The target was a NADAR domain-containing protein from Azospirillum, possibly one domain of a larger protein. The binder was an antibody Fv with a heavy chain (HC) and a light chain (LC).

Target sequence: MTQLINSFRGEFFFLSNFFPVVIWNGGIRYLSMEHAFQAAKTLDMAERRMIAELPTPGQAKRTGRKVTLRPDWEQVKLAMMERIVRRKFSIPSLAQRLIATFPAKIVEGNTWGDRYWGVCAGVGANHLGEILMKIRKELMEAVH

Starting design: VH: EVQLVESGGGLVQPGKSLKLSCEASGFTFSSYYMHWVRQAPGRGLESVAYISQSGAVIKYADAVKGRFTVSRDNAKNLLFLQMNILKSEDTAMYYCARDLLGEIYWGQGTMVTVSS VL: DIQMTQSPSSLPASLGDRVTINCQASQDVIEFVNWYQQKPGKAPKLLIYYASRLADGVPSRFSGSGSGRDSSFTISSLESEDIGSYYCQQGHDIPYTFGPGTKLEIK

The site spanned loops carrying Arg9, Gly10, Phe18, Pro20 and Pro55, a strand bearing Arg29, and helical residues including Phe13, Glu53 and Arg62. Residues labelled HC or LC are the binder's, numbered sequentially along each chain, and all others are the target's. Every structure and effect on binding here is a model's plausible guess, not a measurement.

## Step 1: LC position 52

The first change was LC serine 52 to asparagine, where the serine had no steady contact with the target. The variant came out ahead in the prediction and became the current lead. The asparagine made no steady contact either, so the contacts did not explain the gain.

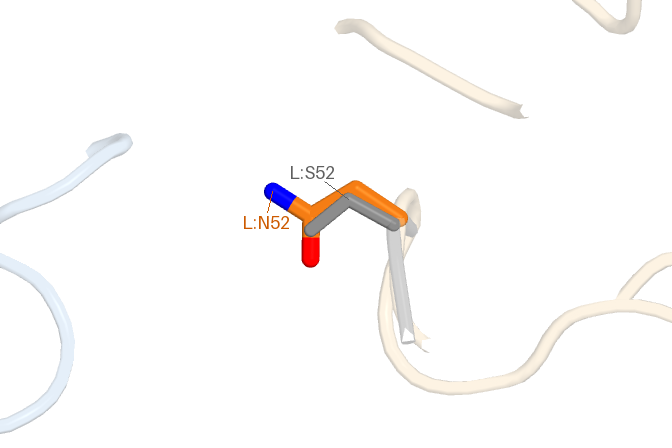
LC serine 52 to asparagine, with no target residue near enough to draw; close-ups show old side chains in gray, new ones in orange and target residues in blue. Only one of the repeated predictions is pictured each time, with dashes for its possible hydrogen bonds; a bond that most other predictions lack is treated as absent in the text.

## Step 2: Lysine at HC 50

HC tyrosine 50, which rested against Pro55, was changed to lysine. Predicted binding was far weaker. The lysine only grazed Pro55, and HC Tyr33 lost its hold on Glu53 and the Leu54 backbone. Aromatic rings stack well on proline, and a flexible, charged chain was probably a poor substitute.

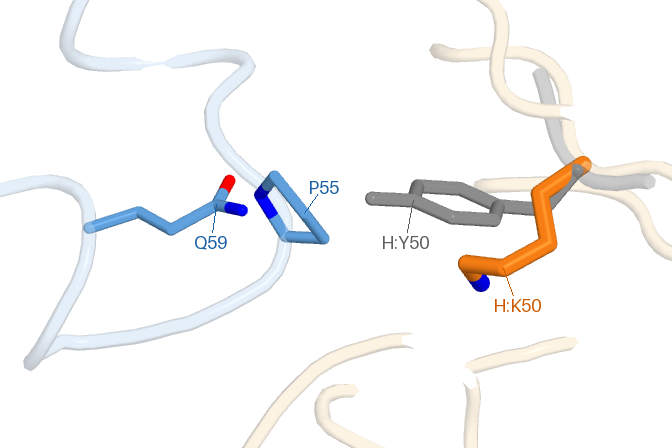
HC tyrosine 50 to lysine, with target Pro55 and Gln59.

## Step 3: HC 54 and LC 30, 32 and 91

This step combined HC serine 54 to arginine, LC isoleucine 30 to leucine, LC phenylalanine 32 to serine and LC glycine 91 to tyrosine. HC Ser54 had hydrogen-bonded to Glu53, LC Ile30 and LC Phe32 had covered Phe13 and Phe18, and LC Gly91 had brushed Thr56.

The variant fell far behind in the prediction, with no reliable placement on the target. Lost hydrophobic packing may have contributed, but no change was isolated.

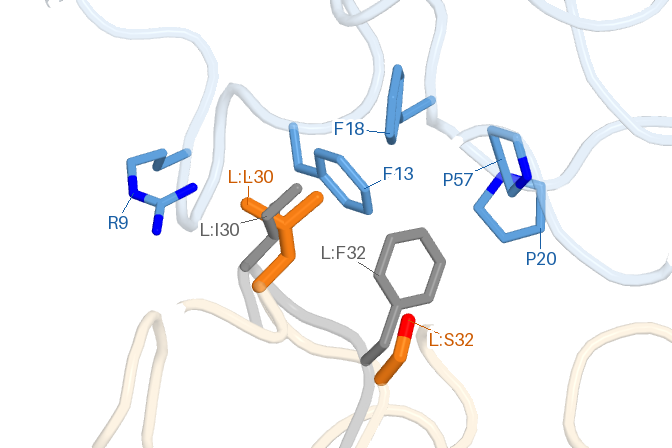
LC isoleucine 30 to leucine and LC phenylalanine 32 to serine, with target Arg9, Phe13, Phe18, Pro20 and Pro57.

## Step 4: LC position 96

LC tyrosine 96, in faint contact with Pro55 and Thr56, became phenylalanine. The prediction was about level, and the current lead stayed. The new ring settled against Thr56, and the hydroxyl appeared dispensable.

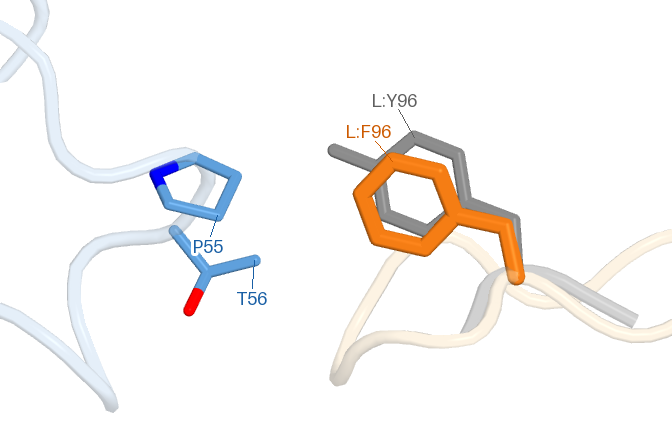
LC tyrosine 96 to phenylalanine, with target Pro55 and Thr56.

## Step 5: LC position 30

Next came LC isoleucine 30 to valine, at a residue lying against Arg9, Phe13 and Phe18. This version was predicted to bind more weakly. Valine, one carbon smaller, kept Arg9 and Phe13 but missed Phe18, suggesting that the extra reach mattered.

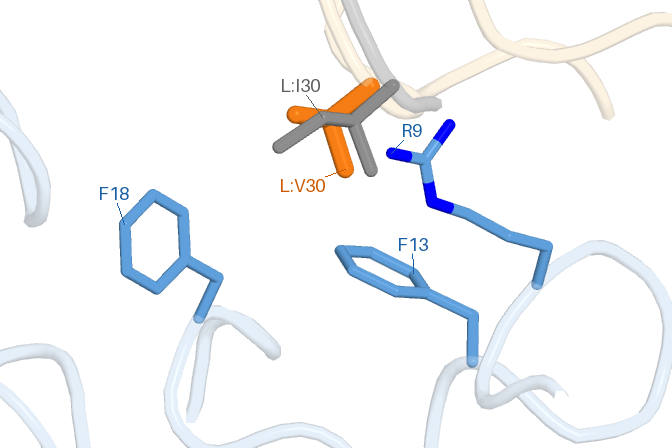
LC isoleucine 30 to valine, with target Arg9, Phe13 and Phe18.

## Step 6: HC 101 and LC 28, 50 and 94

The changes were HC leucine 101 to valine, LC aspartate 28 to serine, LC tyrosine 50 to phenylalanine and LC isoleucine 94 to threonine. HC Leu101 had touched Pro20, Val21 and Leu31, while LC Asp28 formed a salt bridge with Arg9. LC Tyr50 had met Pro20, and LC Ile94 had met Pro55.

The design came out far behind in the prediction, and its position was uncertain. Removing a charge pair while trimming hydrophobic side chains plausibly cost too much.

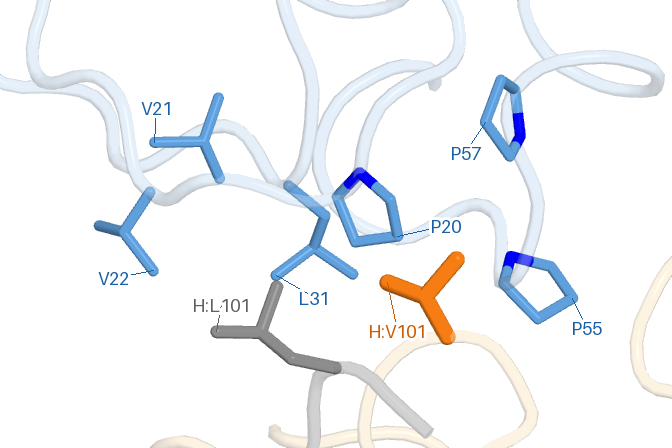
HC leucine 101 to valine, with target Pro20, Val21, Val22, Leu31, Pro55 and Pro57.

## Step 7: Threonine at HC 50

HC tyrosine 50, the partner of Pro55, was changed to threonine. Much weaker binding was predicted. Threonine had no steady target contact, and HC Leu101 slipped off Val21. As with lysine, the missing ring was the likely cause.

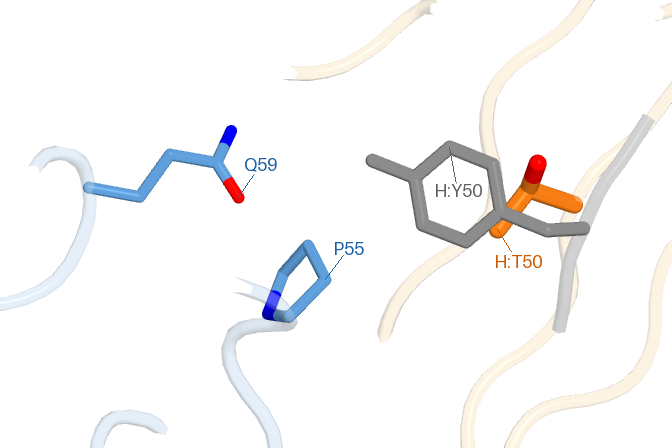
HC tyrosine 50 to threonine, with target Pro55 and Gln59.

## Step 8: HC 57 and 101, LC 31 and 53

HC valine 57 to histidine and HC leucine 101 to tyrosine came with LC glutamate 31 to aspartate and LC arginine 53 to tyrosine. HC Val57 had leaned on Glu53 and Leu54, and HC Leu101 on the patch around Pro20. LC Glu31 had touched Phe13 and bonded to the Gly10 backbone, while LC Arg53 sat near the like-charged Arg97.

The prediction put this variant far behind and gave no trustworthy complex. The larger HC side chains may have crowded the interface.

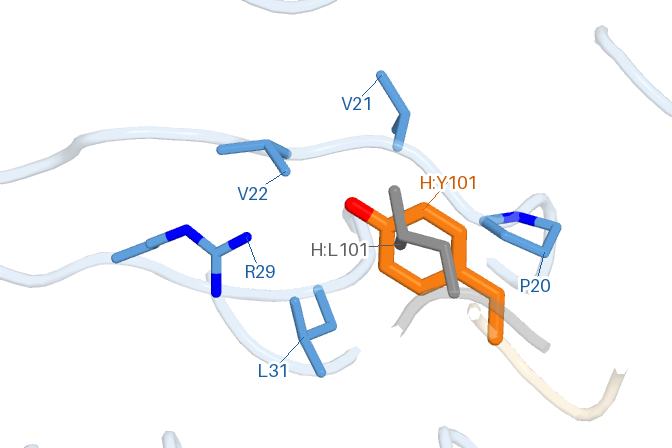
HC leucine 101 to tyrosine, with target Pro20, Val21, Val22, Arg29 and Leu31.

## Step 9: HC position 55

HC glycine 55, which just brushed Glu53, became asparagine. The variant was predicted to bind much more weakly. Asparagine made no steady contact, leaving so large a drop unexplained, though the loop may have needed glycine's flexibility.

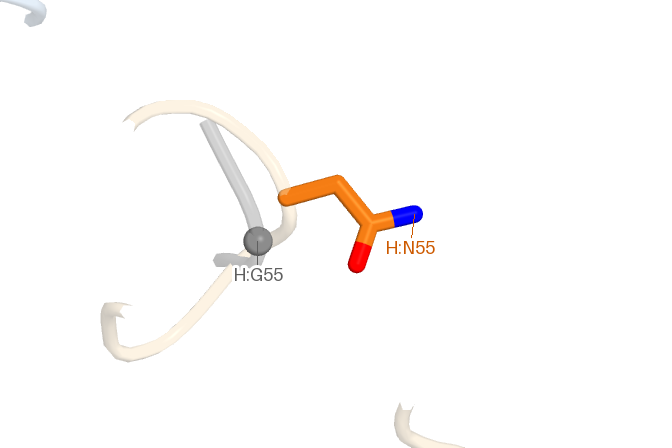
HC glycine 55 to asparagine, with no target residue near enough to draw.

## Step 10: HC position 52

The change was HC serine 52 to methionine, replacing a hydrogen-bond partner of Glu53. It landed far behind in the prediction. Methionine still touched Glu53 but could not supply that bond, and HC Tyr50 and HC Val57 lost contact with Pro55 and Glu53, respectively. A small hydroxyl seemed better suited to this carboxylate.

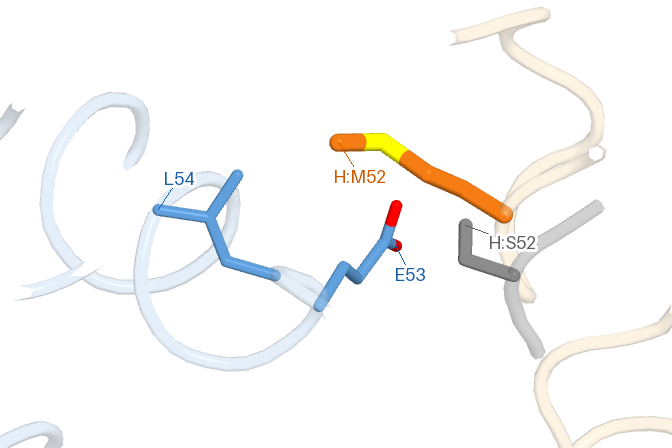
HC serine 52 to methionine, with target Glu53 and Leu54.

## Step 11: HC 31 and 100, LC 53 and 96

This step made HC serine 31 to glycine, HC leucine 100 to glycine, LC arginine 53 to proline and LC tyrosine 96 to histidine. The old residues had, respectively, made a backbone hydrogen bond to Arg29, rested on Leu31, sat near Arg97, and grazed Pro55 and Thr56.

Predicted binding weakened sharply. The Arg29 bond survived, needing no side chain, but HC Gly100 scarcely reached Leu31 and neither new LC residue held the target. HC Tyr33 and HC Tyr50 also lost contacts, so the cost may have been spread widely.

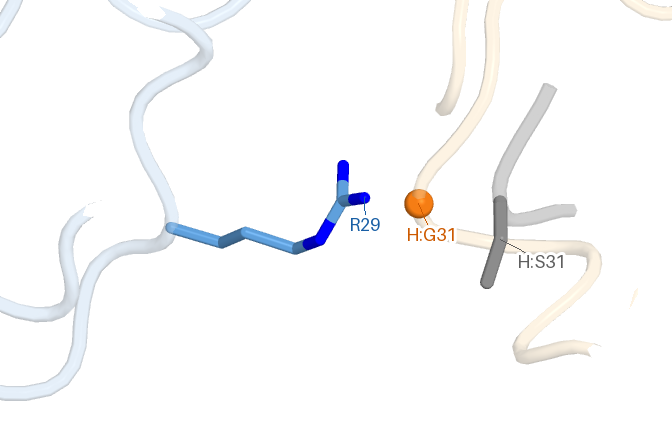
HC serine 31 to glycine, with target Arg29.

## Step 12: HC 50, 53 and 101, LC 28

HC tyrosine 50 to serine, HC glutamine 53 to arginine, HC leucine 101 to asparagine and LC aspartate 28 to glutamate were made together. The originals had contacted Pro55, Glu53, the Pro20 patch and Arg9, respectively.

The variant trailed far behind in the prediction and could not be placed with confidence. Putting small polar groups against nonpolar patches was a likely problem.

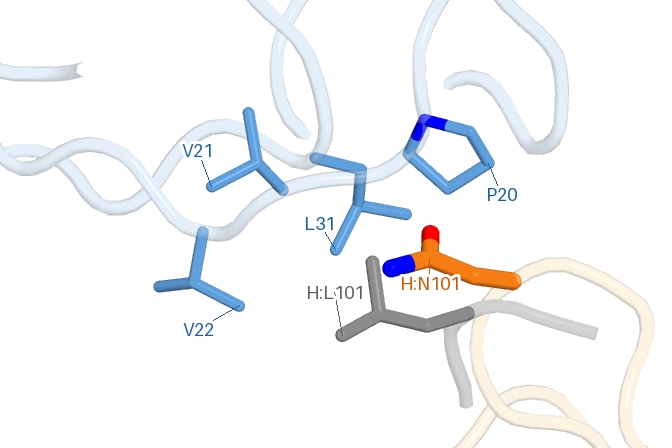
HC leucine 101 to asparagine, with target Pro20, Val21, Val22 and Leu31.

## Step 13: HC 50, 59 and 101, LC 91

Here the changes were HC tyrosine 50 to asparagine, HC lysine 59 to arginine, HC leucine 101 to phenylalanine and LC glycine 91 to serine. HC Tyr50 had covered Pro55 and HC Leu101 the Pro20 patch, while HC Lys59 and LC Gly91 had skimmed Gln59 and Thr56.

The design was predicted to bind more weakly. HC Asn50 and HC Arg59 made no steady contact, but HC Phe101 kept the leucine's partners and added Val22. That may have softened the loss of the tyrosine, although it was never tested alone.

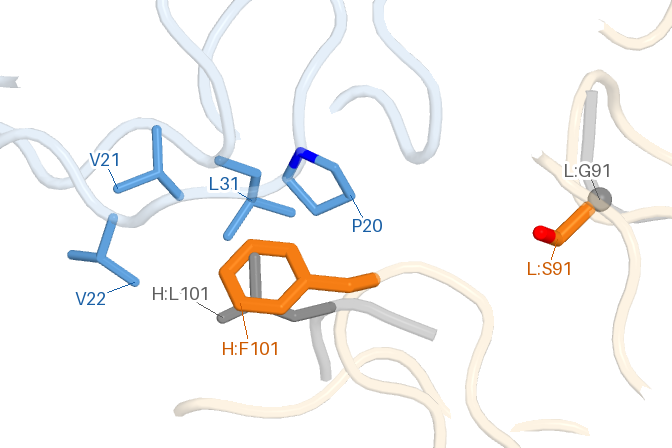
HC leucine 101 to phenylalanine and LC glycine 91 to serine, with target Pro20, Val21, Val22 and Leu31.

## Step 14: HC 31 and 57, LC 31 and 92

HC serine 31 to arginine and HC valine 57 to aspartate joined LC glutamate 31 to aspartate and LC histidine 92 to asparagine. In that order, the old residues had met Arg29, Glu53 and Leu54, Gly10 and Phe13, and, faintly, Phe18 and Thr56.

This set came out far behind in the prediction, without a dependable binding position. Repulsion was a plausible cause, since it put arginine near Arg29 and aspartate near Glu53.

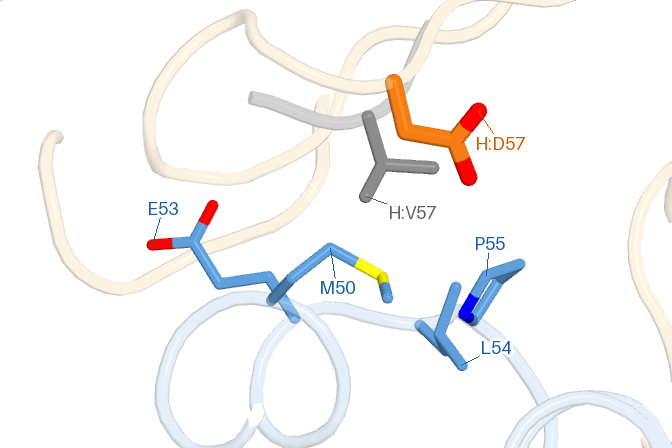
HC valine 57 to aspartate, laid onto the earlier design's pose, with target Met50, Glu53, Leu54 and Pro55.

## Step 15: HC 31 and LC 31, 53 and 96

The changes were HC serine 31 to aspartate, LC glutamate 31 to asparagine, LC arginine 53 to methionine and LC tyrosine 96 to phenylalanine. HC Ser31 had bonded to Arg29, and LC Glu31 had engaged Gly10 and Phe13. LC Arg53 had sat near Arg97, and LC Tyr96 had grazed Pro55 and Thr56.

The variant was predicted to bind more tightly and became the current lead. HC Asp31 kept the backbone bond to Arg29, and LC Asn31 kept the glutamate's contacts while also nestling against Gly10. LC Met53 removed the like-charge pairing, and LC Phe96 rested on Thr56. Nearby, LC Phe32 reached Pro57 and LC Tyr50 reached Phe13.

Better charge matching and closer packing may both have helped. Only the phenylalanine had been tried alone, with little predicted effect.

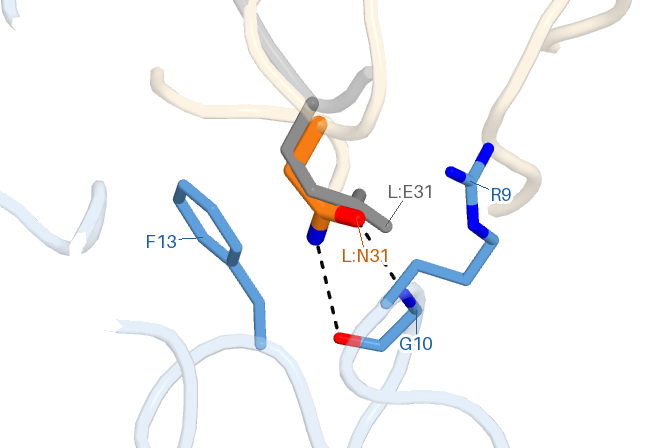
LC glutamate 31 to asparagine, with target Arg9, Gly10 and Phe13.

## Step 16: HC 101 and LC 28, 31 and 50

HC leucine 101 to valine was combined with LC aspartate 28 to tryptophan, LC asparagine 31 to tyrosine and LC tyrosine 50 to leucine. These positions had held the Pro20 patch, Arg9, Gly10 and Phe13, and Phe13 and Pro20, respectively.

Against the new lead, predicted binding was far weaker, and no convincing complex emerged. Bulky rings may have fitted poorly where small polar residues had met Arg9 and Gly10.

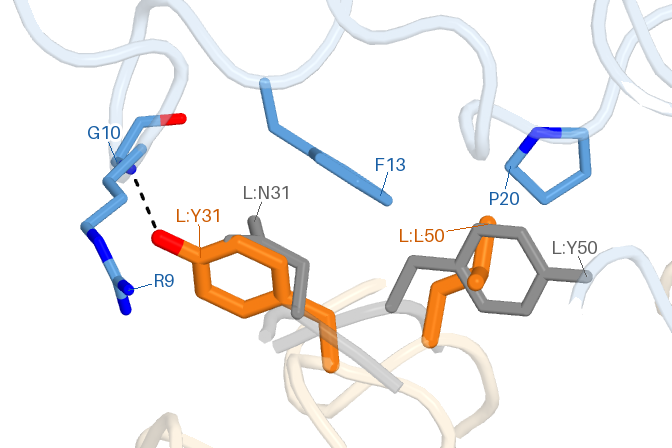
LC asparagine 31 to tyrosine and LC tyrosine 50 to leucine, with target Arg9, Gly10, Phe13 and Pro20.

## Step 17: HC 56 and LC 28, 50 and 92

This step made HC alanine 56 to asparagine, LC aspartate 28 to tyrosine, LC tyrosine 50 to aspartate and LC histidine 92 to aspartate. HC Ala56 and LC His92 had only brushed Glu53 and Thr56, whereas LC Asp28 paired with Arg9 and LC Tyr50 lay against Phe13 and Pro20.

The design came out far behind in the prediction, its placement unresolved. Losing the salt bridge and setting a charge against nonpolar residues were both possible causes.

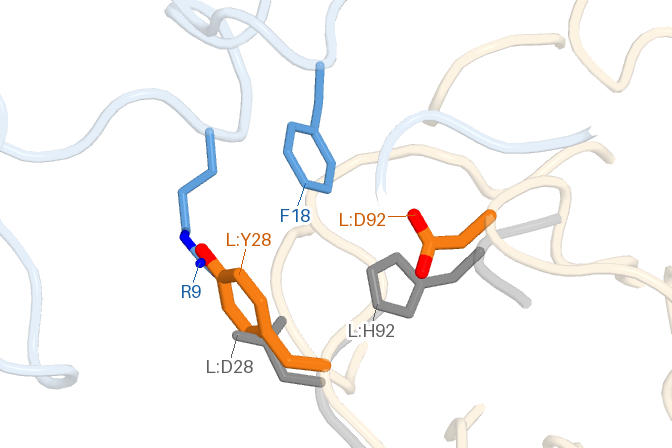
LC histidine 92 to aspartate and LC aspartate 28 to tyrosine, laid onto the earlier design's pose, with target Arg9 and Phe18.

## What this target wants

The best design came from step 15 and carried HC Asp31, LC Asn31, LC Asn52, LC Met53 and LC Phe96. It came out ahead of the start in the prediction, with a confidently modelled interface in which LC Asn52 now hydrogen-bonded to the Gly10 backbone.

Final design: VH: EVQLVESGGGLVQPGKSLKLSCEASGFTFSDYYMHWVRQAPGRGLESVAYISQSGAVIKYADAVKGRFTVSRDNAKNLLFLQMNILKSEDTAMYYCARDLLGEIYWGQGTMVTVSS VL: DIQMTQSPSSLPASLGDRVTINCQASQDVINFVNWYQQKPGKAPKLLIYYANMLADGVPSRFSGSGSGRDSSFTISSLESEDIGSYYCQQGHDIPFTFGPGTKLEIK

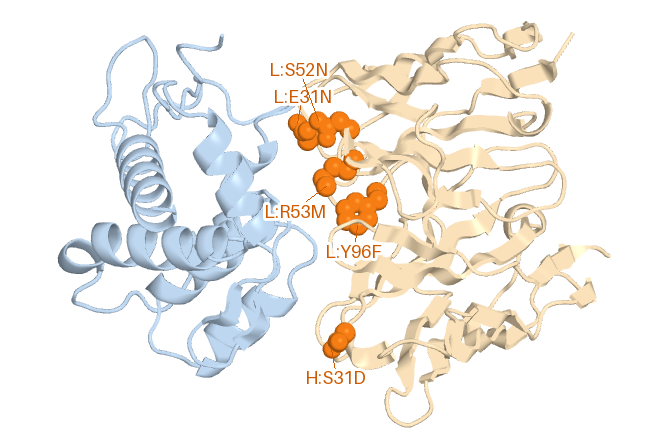
The whole final complex, with the target in pale blue, the binder in pale orange and side chains that differ from the start as orange spheres.

Single changes gave the clearest guidance. The predictions favored an aromatic ring at HC 50 against Pro55, a small hydrogen-bond donor at HC 52 for Glu53, glycine at HC 55, enough hydrophobic reach at LC 30 to meet Phe18, and asparagine over serine at LC 52.

Less directly, they favored keeping hydrophobic side chains at HC 100 and 101 over Leu31, Pro20 and Val21, aromatics at LC 32 and 50 around Phe13, and a compact amide at LC 31 beside Gly10. The best design also retained HC Tyr33 by Leu54 and salt bridges from LC Asp28 to Arg9 and LC Asp93 to Arg62.

The predictions argued against shrinking the hydrophobic anchors or replacing them with polar groups and, more tentatively, against placing like charges beside Arg29, Glu53 or Arg97.